# Fitting a nanobody to the loops of YbeY

The surface this nanobody covers on endoribonuclease YbeY, from Alphaproteobacteria, is largely made of loops rich in proline and aromatic residues. Beside them lie strands that mix acidic and hydrophobic side chains, with a helix along one edge. All structures and binding effects described here are inferred by computation, not observed in experiments.

Target sequence: MVRTEPTERPFDRRPEIAVSVAAVGWTRALPDAPAICRAAARATLESTASGGTGDSTVEISILLTGDAQAQNLNRDYRGRDEPTNVLSFPGFPGFPAAGENTPPLPPGAPWMLGDVIVAYETVEAEAERDGKSLGDHLSHLVVHGVLHLLGFDHRTKAGARKMESLEISVLKTIGVGNPYR

Starting nanobody: QVQLQESGGGLVQAGGSLRLSCAASGSLSSDVNMGWYRQAPGKEREFVAGISSRGGKRYADSVKGRFTISRDNAKNTVYLQMNSLKPEDTAVYYCAVRERRFRRGGGPTLTLNDYWGQGTQVTVSS

Residues are numbered sequentially along each chain, without an antibody numbering scheme. Each round modifies the running best, which begins as the starting nanobody.

## Round 1: Leu112Lys + Asp114Glu

In the binder's CDR3, Leu112 rests against target Tyr77 and Phe89 and makes a backbone hydrogen bond to that tyrosine. Asp114 touches target Pro93.

Predicted binding is much weaker, and the pair is dropped. The variant has no reliable placement on the target, so its contacts are unknown. Losing a hydrophobic side chain beside two aromatic rings may be costly in this background, but neither change is tested alone.

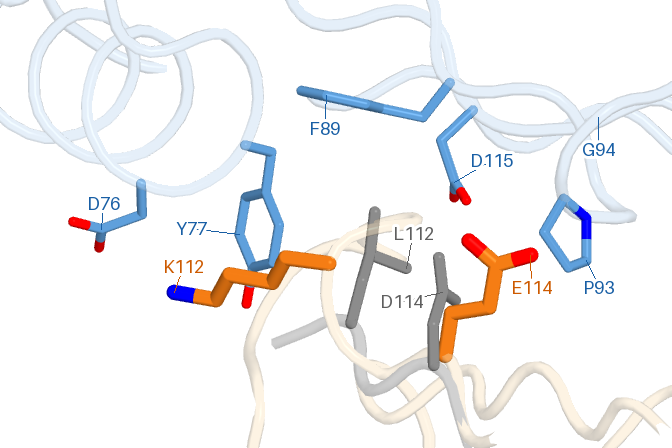
Leu112Lys + Asp114Glu laid onto the earlier pose, with old side chains in gray, new ones in orange, and target residues including Tyr77, Phe89 and Pro93 in blue. Only one of the repeated predictions is pictured each time, with dashes for its possible hydrogen bonds; some don't hold up in repeat predictions, and the text doesn't count them.

## Round 2: Arg58Gly + Leu112Asp

Arg58, in CDR2, lies against target Phe95 and Trp111. Its side chain is removed, while the leucine beside target Tyr77 and Phe89 becomes an acid.

The calculation strongly disfavors the pair, leaving the running best unchanged. No dependable complex emerges. One possibility is that aspartate sits poorly among aromatic rings and near target Asp115.

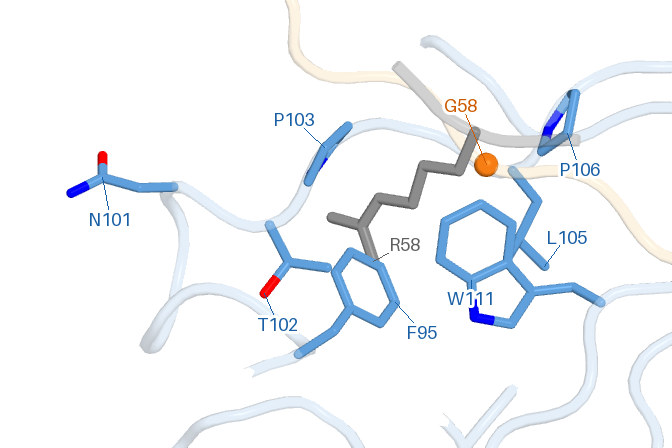
Arg58Gly beside target Phe95, Leu105, Pro106 and Trp111.

## Round 3: Asn33Ile + Arg58Lys

Asn33, in CDR1, hydrogen bonds to the backbone of target Gly91 and touches target Phe92 and Met112. Arg58, against target Phe95 and Trp111, keeps its charge as lysine.

The predicted effect is negative, and neither change is kept. Lys58 meets the same rings, while Ile33 adds contact with target Trp111 but loses the hydrogen bond. Binder Phe47 and Phe102 also lose touch with target Phe95 and Leu63, respectively. The new packing may not repay these losses.

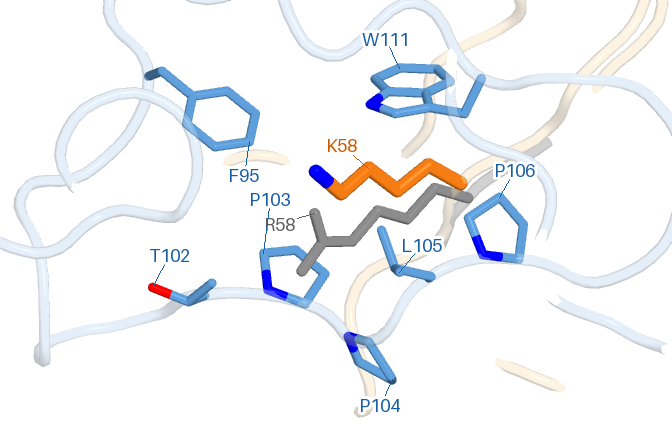
Arg58Lys with target Phe95, Trp111 and the stretch from Thr102 to Pro106.

## Round 4: Gly50Gln + Pro108Leu

Gly50, in CDR2, only grazes target Phe92 and Trp111. Pro108, in CDR3, sits on target Ser20, Val21 and Ala22, with a backbone hydrogen bond to target Gln69.

This variant is far inferior by the score and is set aside. Gln50 reaches target Phe92, but binder Phe47 loses target Phe95. Leu108 keeps the hydrogen bond and packs only against target Ala22. Crowding at position 50 or a less rigid CDR3 could each contribute.

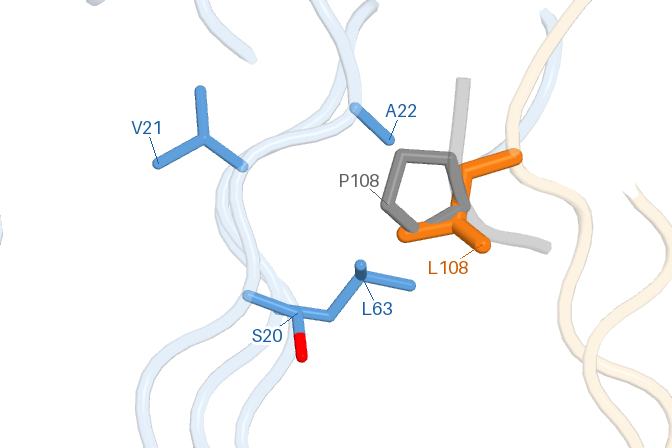
Pro108Leu next to target Ser20, Val21, Ala22 and Leu63.

## Round 5: Gly56Ile + Pro108Phe

Gly56, in CDR2, shares a backbone-to-backbone hydrogen bond with target Pro110. Pro108, lying along target Ser20 to Ala22, now becomes aromatic.

Together they are predicted to destabilize the complex greatly, so the starting design stands. The model cannot place this variant with confidence. Glycine and proline both shape loops in unusual ways, and bulky replacements may distort those shapes.

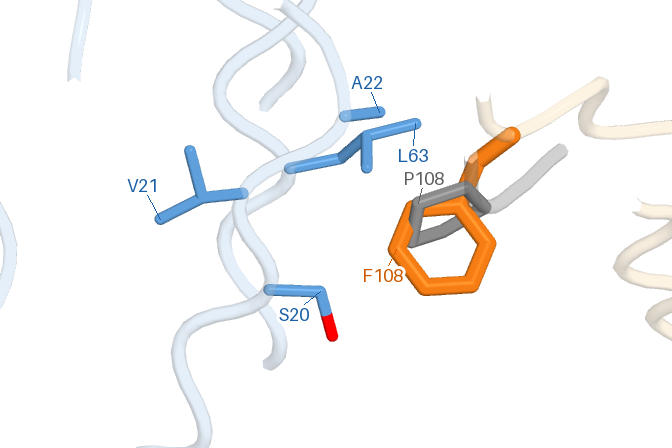
Pro108Phe with target Ser20, Val21, Ala22 and Leu63.

## Round 6: Ser52Thr + Arg103Thr + Asn113Thr + Asp114Glu

Ser52, in CDR2, hydrogen bonds to the backbone of target Pro110. In CDR3, Arg103 and Asn113 make no lasting contact, and Asp114 touches target Pro93.

Predicted binding is stronger, and all four changes enter the running best. Thr52 keeps the hydrogen bond and adds packing against target Phe92 and Trp111. Glu114 touches and hydrogen bonds to target Tyr77, while Thr103 and Thr113 find no steady partner. Binder Arg98 and Trp116 lose contact with target Pro93. Threonine's extra methyl group and glutamate's longer reach are plausible benefits, though no single change can take the credit.

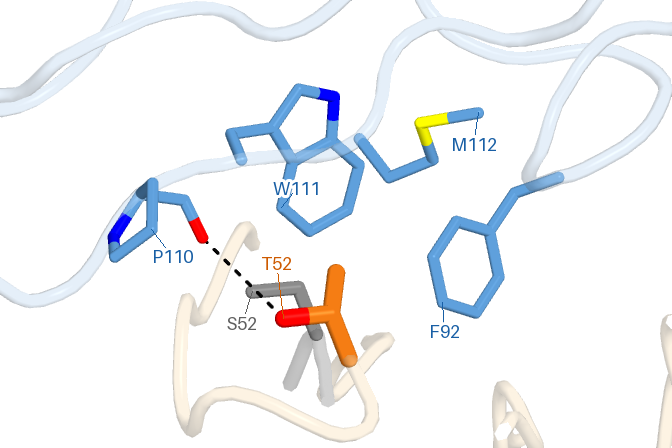
Ser52Thr among target Phe92, Pro110, Trp111 and Met112.

## Round 7: Arg58Val + Arg98Lys + Thr109Gln + Leu110Lys

Arg58 now contacts target Phe95, Leu105 and Trp111. In CDR3, Arg98 hydrogen bonds to the backbone of target Phe89 and Pro90 and forms a salt bridge with target Asp115. Thr109 brushes target Gln69, while Leu110 bonds to that glutamine through its backbone and leans on target Asp115.

The combination is heavily disfavored by the calculation and is discarded. With no trustworthy binding geometry, contacts cannot show which change is responsible.

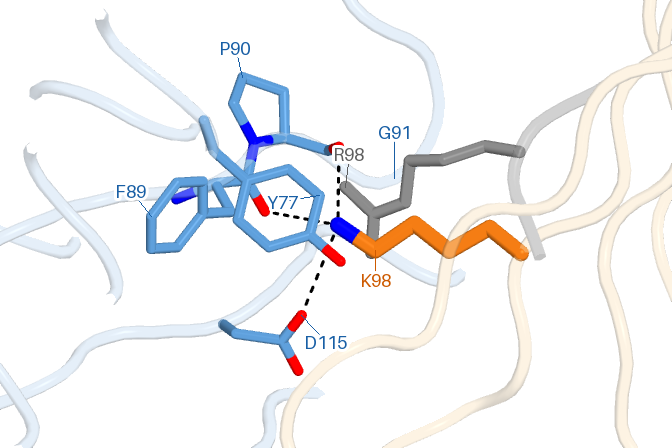
Arg98Lys near target Phe89, Pro90, Gly91 and Asp115.

## Round 8: Gly50Ser + Phe102Tyr

Gly50 lies just within reach of target Phe92 and Trp111, and Phe102, in CDR3, presses against target Ser20 and Leu63. Each change introduces a hydroxyl group.

The predicted effect is sharply negative, and neither carries forward. The variant's placement is uncertain. Position 50 may have little room for a side chain, or the tyrosine may bury its hydroxyl without a partner.

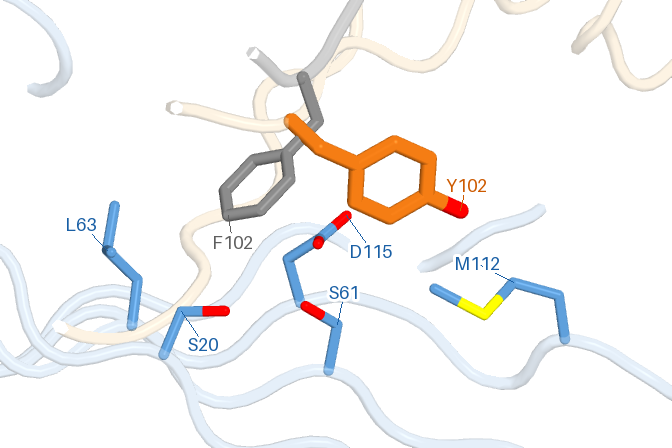
Phe102Tyr laid onto the earlier pose, near target Ser20, Ser61, Leu63 and Asp115.

## Round 9: Asn33Asp + Arg58Thr + Tyr59Glu + Leu110Ser

Asn33 engages target Gly91 and Phe92, and Arg58 meets target Phe95, Leu105 and Trp111. Its CDR2 neighbor Tyr59 skims target Phe95, while Leu110 contacts target Gln69 and Asp115.

Predicted binding is far weaker, so the running best holds. No convincing complex is modelled. Adding two acids and removing an arginine may be unfavorable near an already acidic surface, although lost packing could matter too.

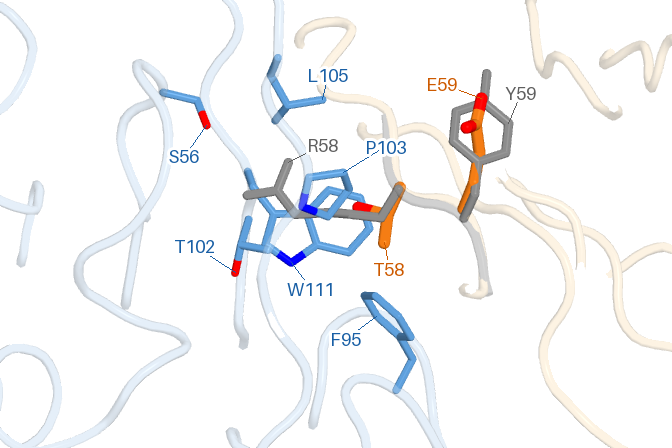
Arg58Thr + Tyr59Glu overlaid on the earlier pose, with target Phe95, Leu105 and Trp111.

## Round 10: Arg98Phe

This single change replaces the CDR3 arginine that bonds to the backbone of target Phe89 and Pro90, touches target Gly91 and pairs with target Asp115.

It is predicted to stabilize the complex and joins the running best. Phe98 settles against target Phe92 and Pro93. The arginine's polar links disappear, as does the hydrogen bond from binder Asn33 to target Gly91. A likely explanation is that a charged group pays heavily to shed water, whereas a phenyl ring readily buries itself against phenylalanine and proline.

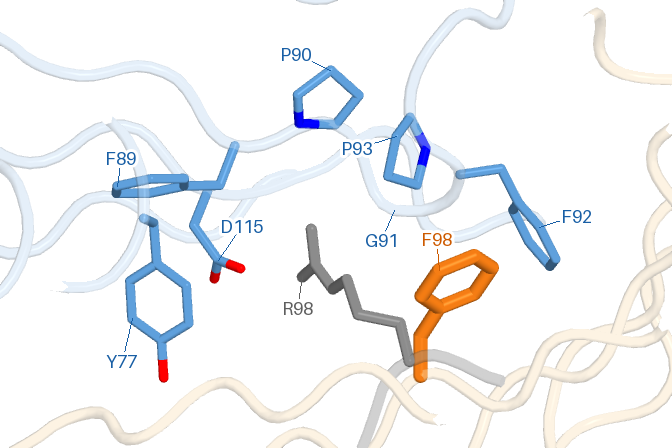
Arg98Phe with target Tyr77, Asp115 and the segment from Phe89 to Pro93.

## Round 11: Thr52Ser + Thr113Asn

Both changes restore starting residues. Thr52 touches target Phe92 and Trp111 and bonds to the backbone of target Pro110, while Thr113 has no persistent contact.

The variant is inferior by the score, and both threonines stay. Ser52 keeps the hydrogen bond and target Trp111 but loses target Phe92, while binder Asn33 regains its bond to target Gly91. The missing methyl might matter, but so might an indirect effect of Asn113, which has no steady contact either.

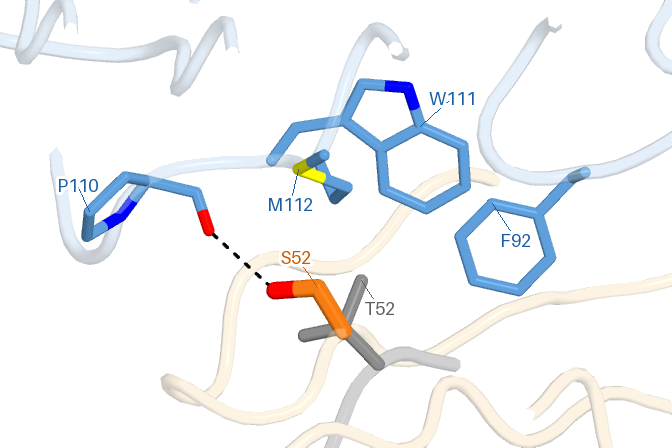
Thr52Ser beside target Phe92, Pro110, Trp111 and Met112.

## Round 12: Thr52Ser + Phe98Arg + Leu112Ile + Thr113Ser

Thr52 contacts target Phe92, Pro110 and Trp111, and Phe98 covers target Phe92 and Pro93. Leu112 lies against target Tyr77 and Phe89, and Thr113 lacks a regular partner.

The calculation disfavors this set, and it is not adopted. Ser52 retains only its hydrogen bond, Ile112 keeps the packing but loses the backbone bond to target Tyr77, and Ser113 remains unengaged. Arg98 recovers its backbone bonds and salt bridge. The result fits a preference for phenylalanine there, though the other changes may contribute.

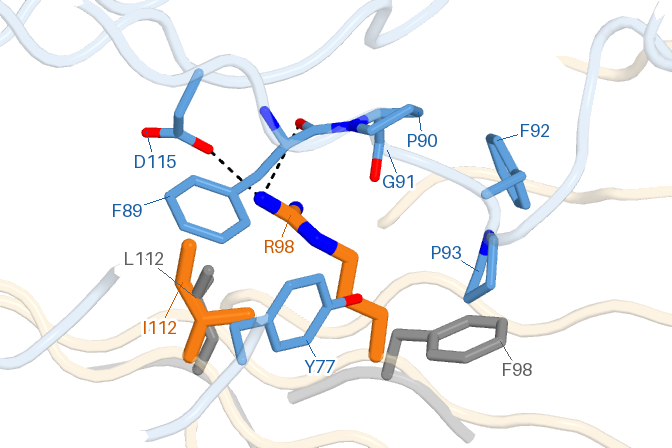
Phe98Arg + Leu112Ile near target Tyr77, Phe89, Phe92, Pro93 and Asp115.

## Round 13: Thr52Ser + Thr103Arg

Thr52, beside target Phe92, Pro110 and Trp111, again becomes serine. Thr103, without a stable target contact, returns to arginine.

Predicted binding is essentially unchanged, and the running best is retained. Ser52 now touches target Trp111 and Met112 and bonds to the methionine's backbone, while Arg103 finds no lasting partner. Serine thus appears tolerable here, hinting that position 113 played a part in round 11, though contacts do not explain how.

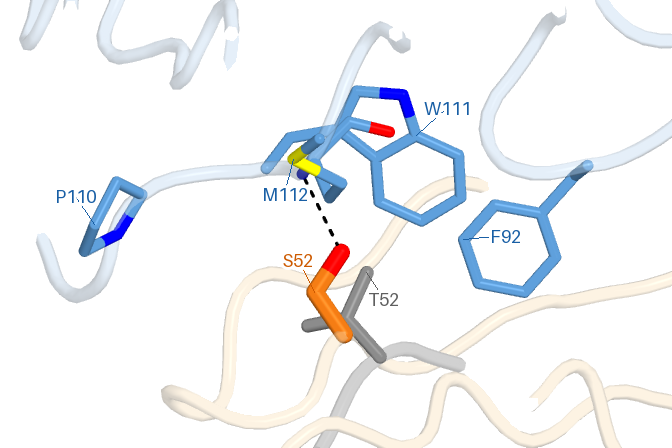
Thr52Ser shown with target Phe92, Pro110, Trp111 and Met112.

## Round 14: Arg58Gly + Leu112Lys

Arg58 lies across target Phe95, Pro103, Leu105 and Trp111 and bonds to that proline's backbone. Leu112 still meets target Tyr77 and Phe89, with a backbone hydrogen bond to the tyrosine.

The pair is favored by the calculation, giving a new running best. Gly58 only brushes target Phe95, Pro106 and Trp111, and Lys112 scarcely reaches target Tyr77, so their contacts do not explain the gain. Binder Asp61 is no longer close to target Glu100, which may relieve repulsion. These same changes appeared in the strongly disfavored variants of rounds 1 and 2, suggesting that their effects depend on the surrounding sequence.

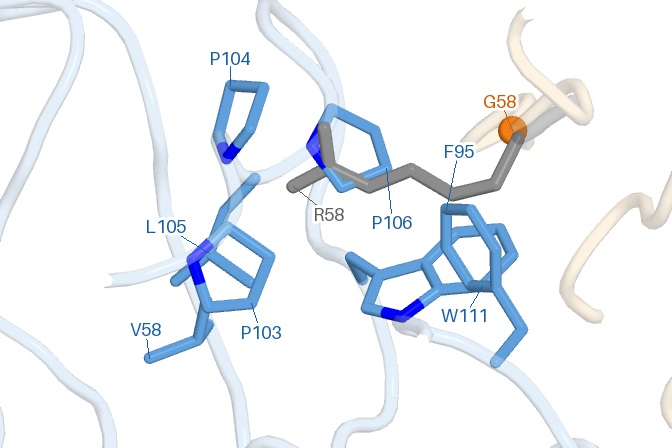
Arg58Gly with target Phe95, Trp111 and the stretch from Pro103 to Pro106.

## Round 15: Gly58Phe + Arg104Asn

Gly58 makes only glancing contact with target Phe95, Pro106 and Trp111. Arg104, in CDR3, has no consistent target partner.

Predicted binding is much weaker, and both changes are rejected. Phe58 nestles against target Phe92, Phe95 and Trp111, while Asn104 stays unengaged. However, binder Thr52 loses its hold on target Pro110 and Trp111, and binder Arg54 loses its salt bridge to target Glu16. The new ring may gain its contacts by displacing the rest of CDR2.

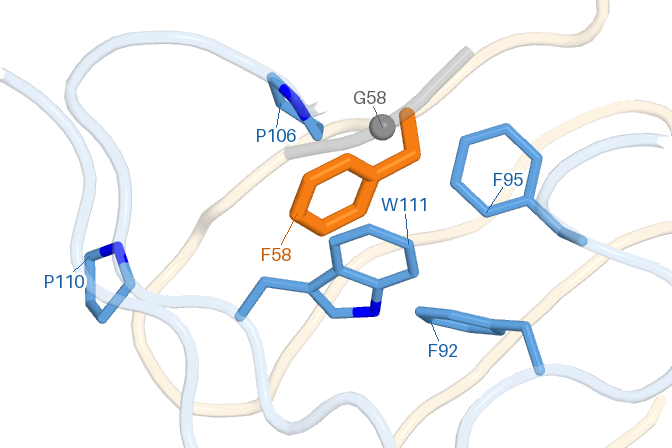
Gly58Phe among target Phe92, Phe95, Pro106, Pro110 and Trp111.

## The resulting design

The overall best is the round 14 design, which is far superior to the start by the score and has a confidently predicted interface. It carries Ser52Thr + Arg58Gly + Arg98Phe + Arg103Thr + Leu112Lys + Asn113Thr + Asp114Glu.

Final sequence: QVQLQESGGGLVQAGGSLRLSCAASGSLSSDVNMGWYRQAPGKEREFVAGITSRGGKGYADSVKGRFTISRDNAKNTVYLQMNSLKPEDTAVYYCAVFERRFTRGGGPTLTKTEYWGQGTQVTVSS

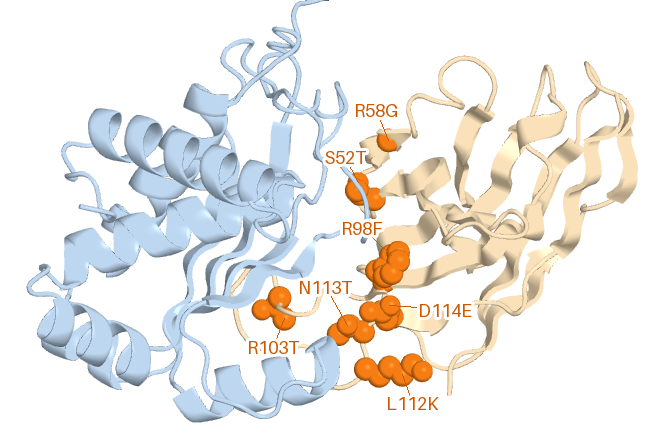
The whole final complex, with the target in pale blue, the binder in pale orange and side chains that differ from the start as orange spheres.

## What this target wants from a binder

The predictions favor hydrophobic cover for the target loop bearing Phe92, Pro93 and Phe95. Binder Asn33, Tyr37, Phe47 and Phe98 all meet this loop, and phenylalanine over arginine at 98 is the one preference isolated by a single change. At binder position 52, they favor a small hydroxyl-bearing residue that bonds to the target backbone, with threonine also reaching target Phe92.

Around this core, binder Arg54 pairs with target Glu16 and Glu59, binder Arg100 and Arg101 rest on target Met112 and Phe89, and binder Phe102 covers target Leu63, Asp115 and Ile117. The modelled contacts suggest keeping a positive charge at 54, long side chains at 100 and 101, and a nonpolar ring at 102, although none is tested alone.

The predictions disfavor combinations that replace binder Gly50, Gly56, Pro108 or Leu110, as well as the one that puts a bulky ring at 58. Glycine at 58 and lysine at 112 are favored as a pair in the later background, so they are best judged in context. Across these rounds, gaining contacts at one position does not reliably strengthen predicted binding, especially when neighboring residues lose theirs.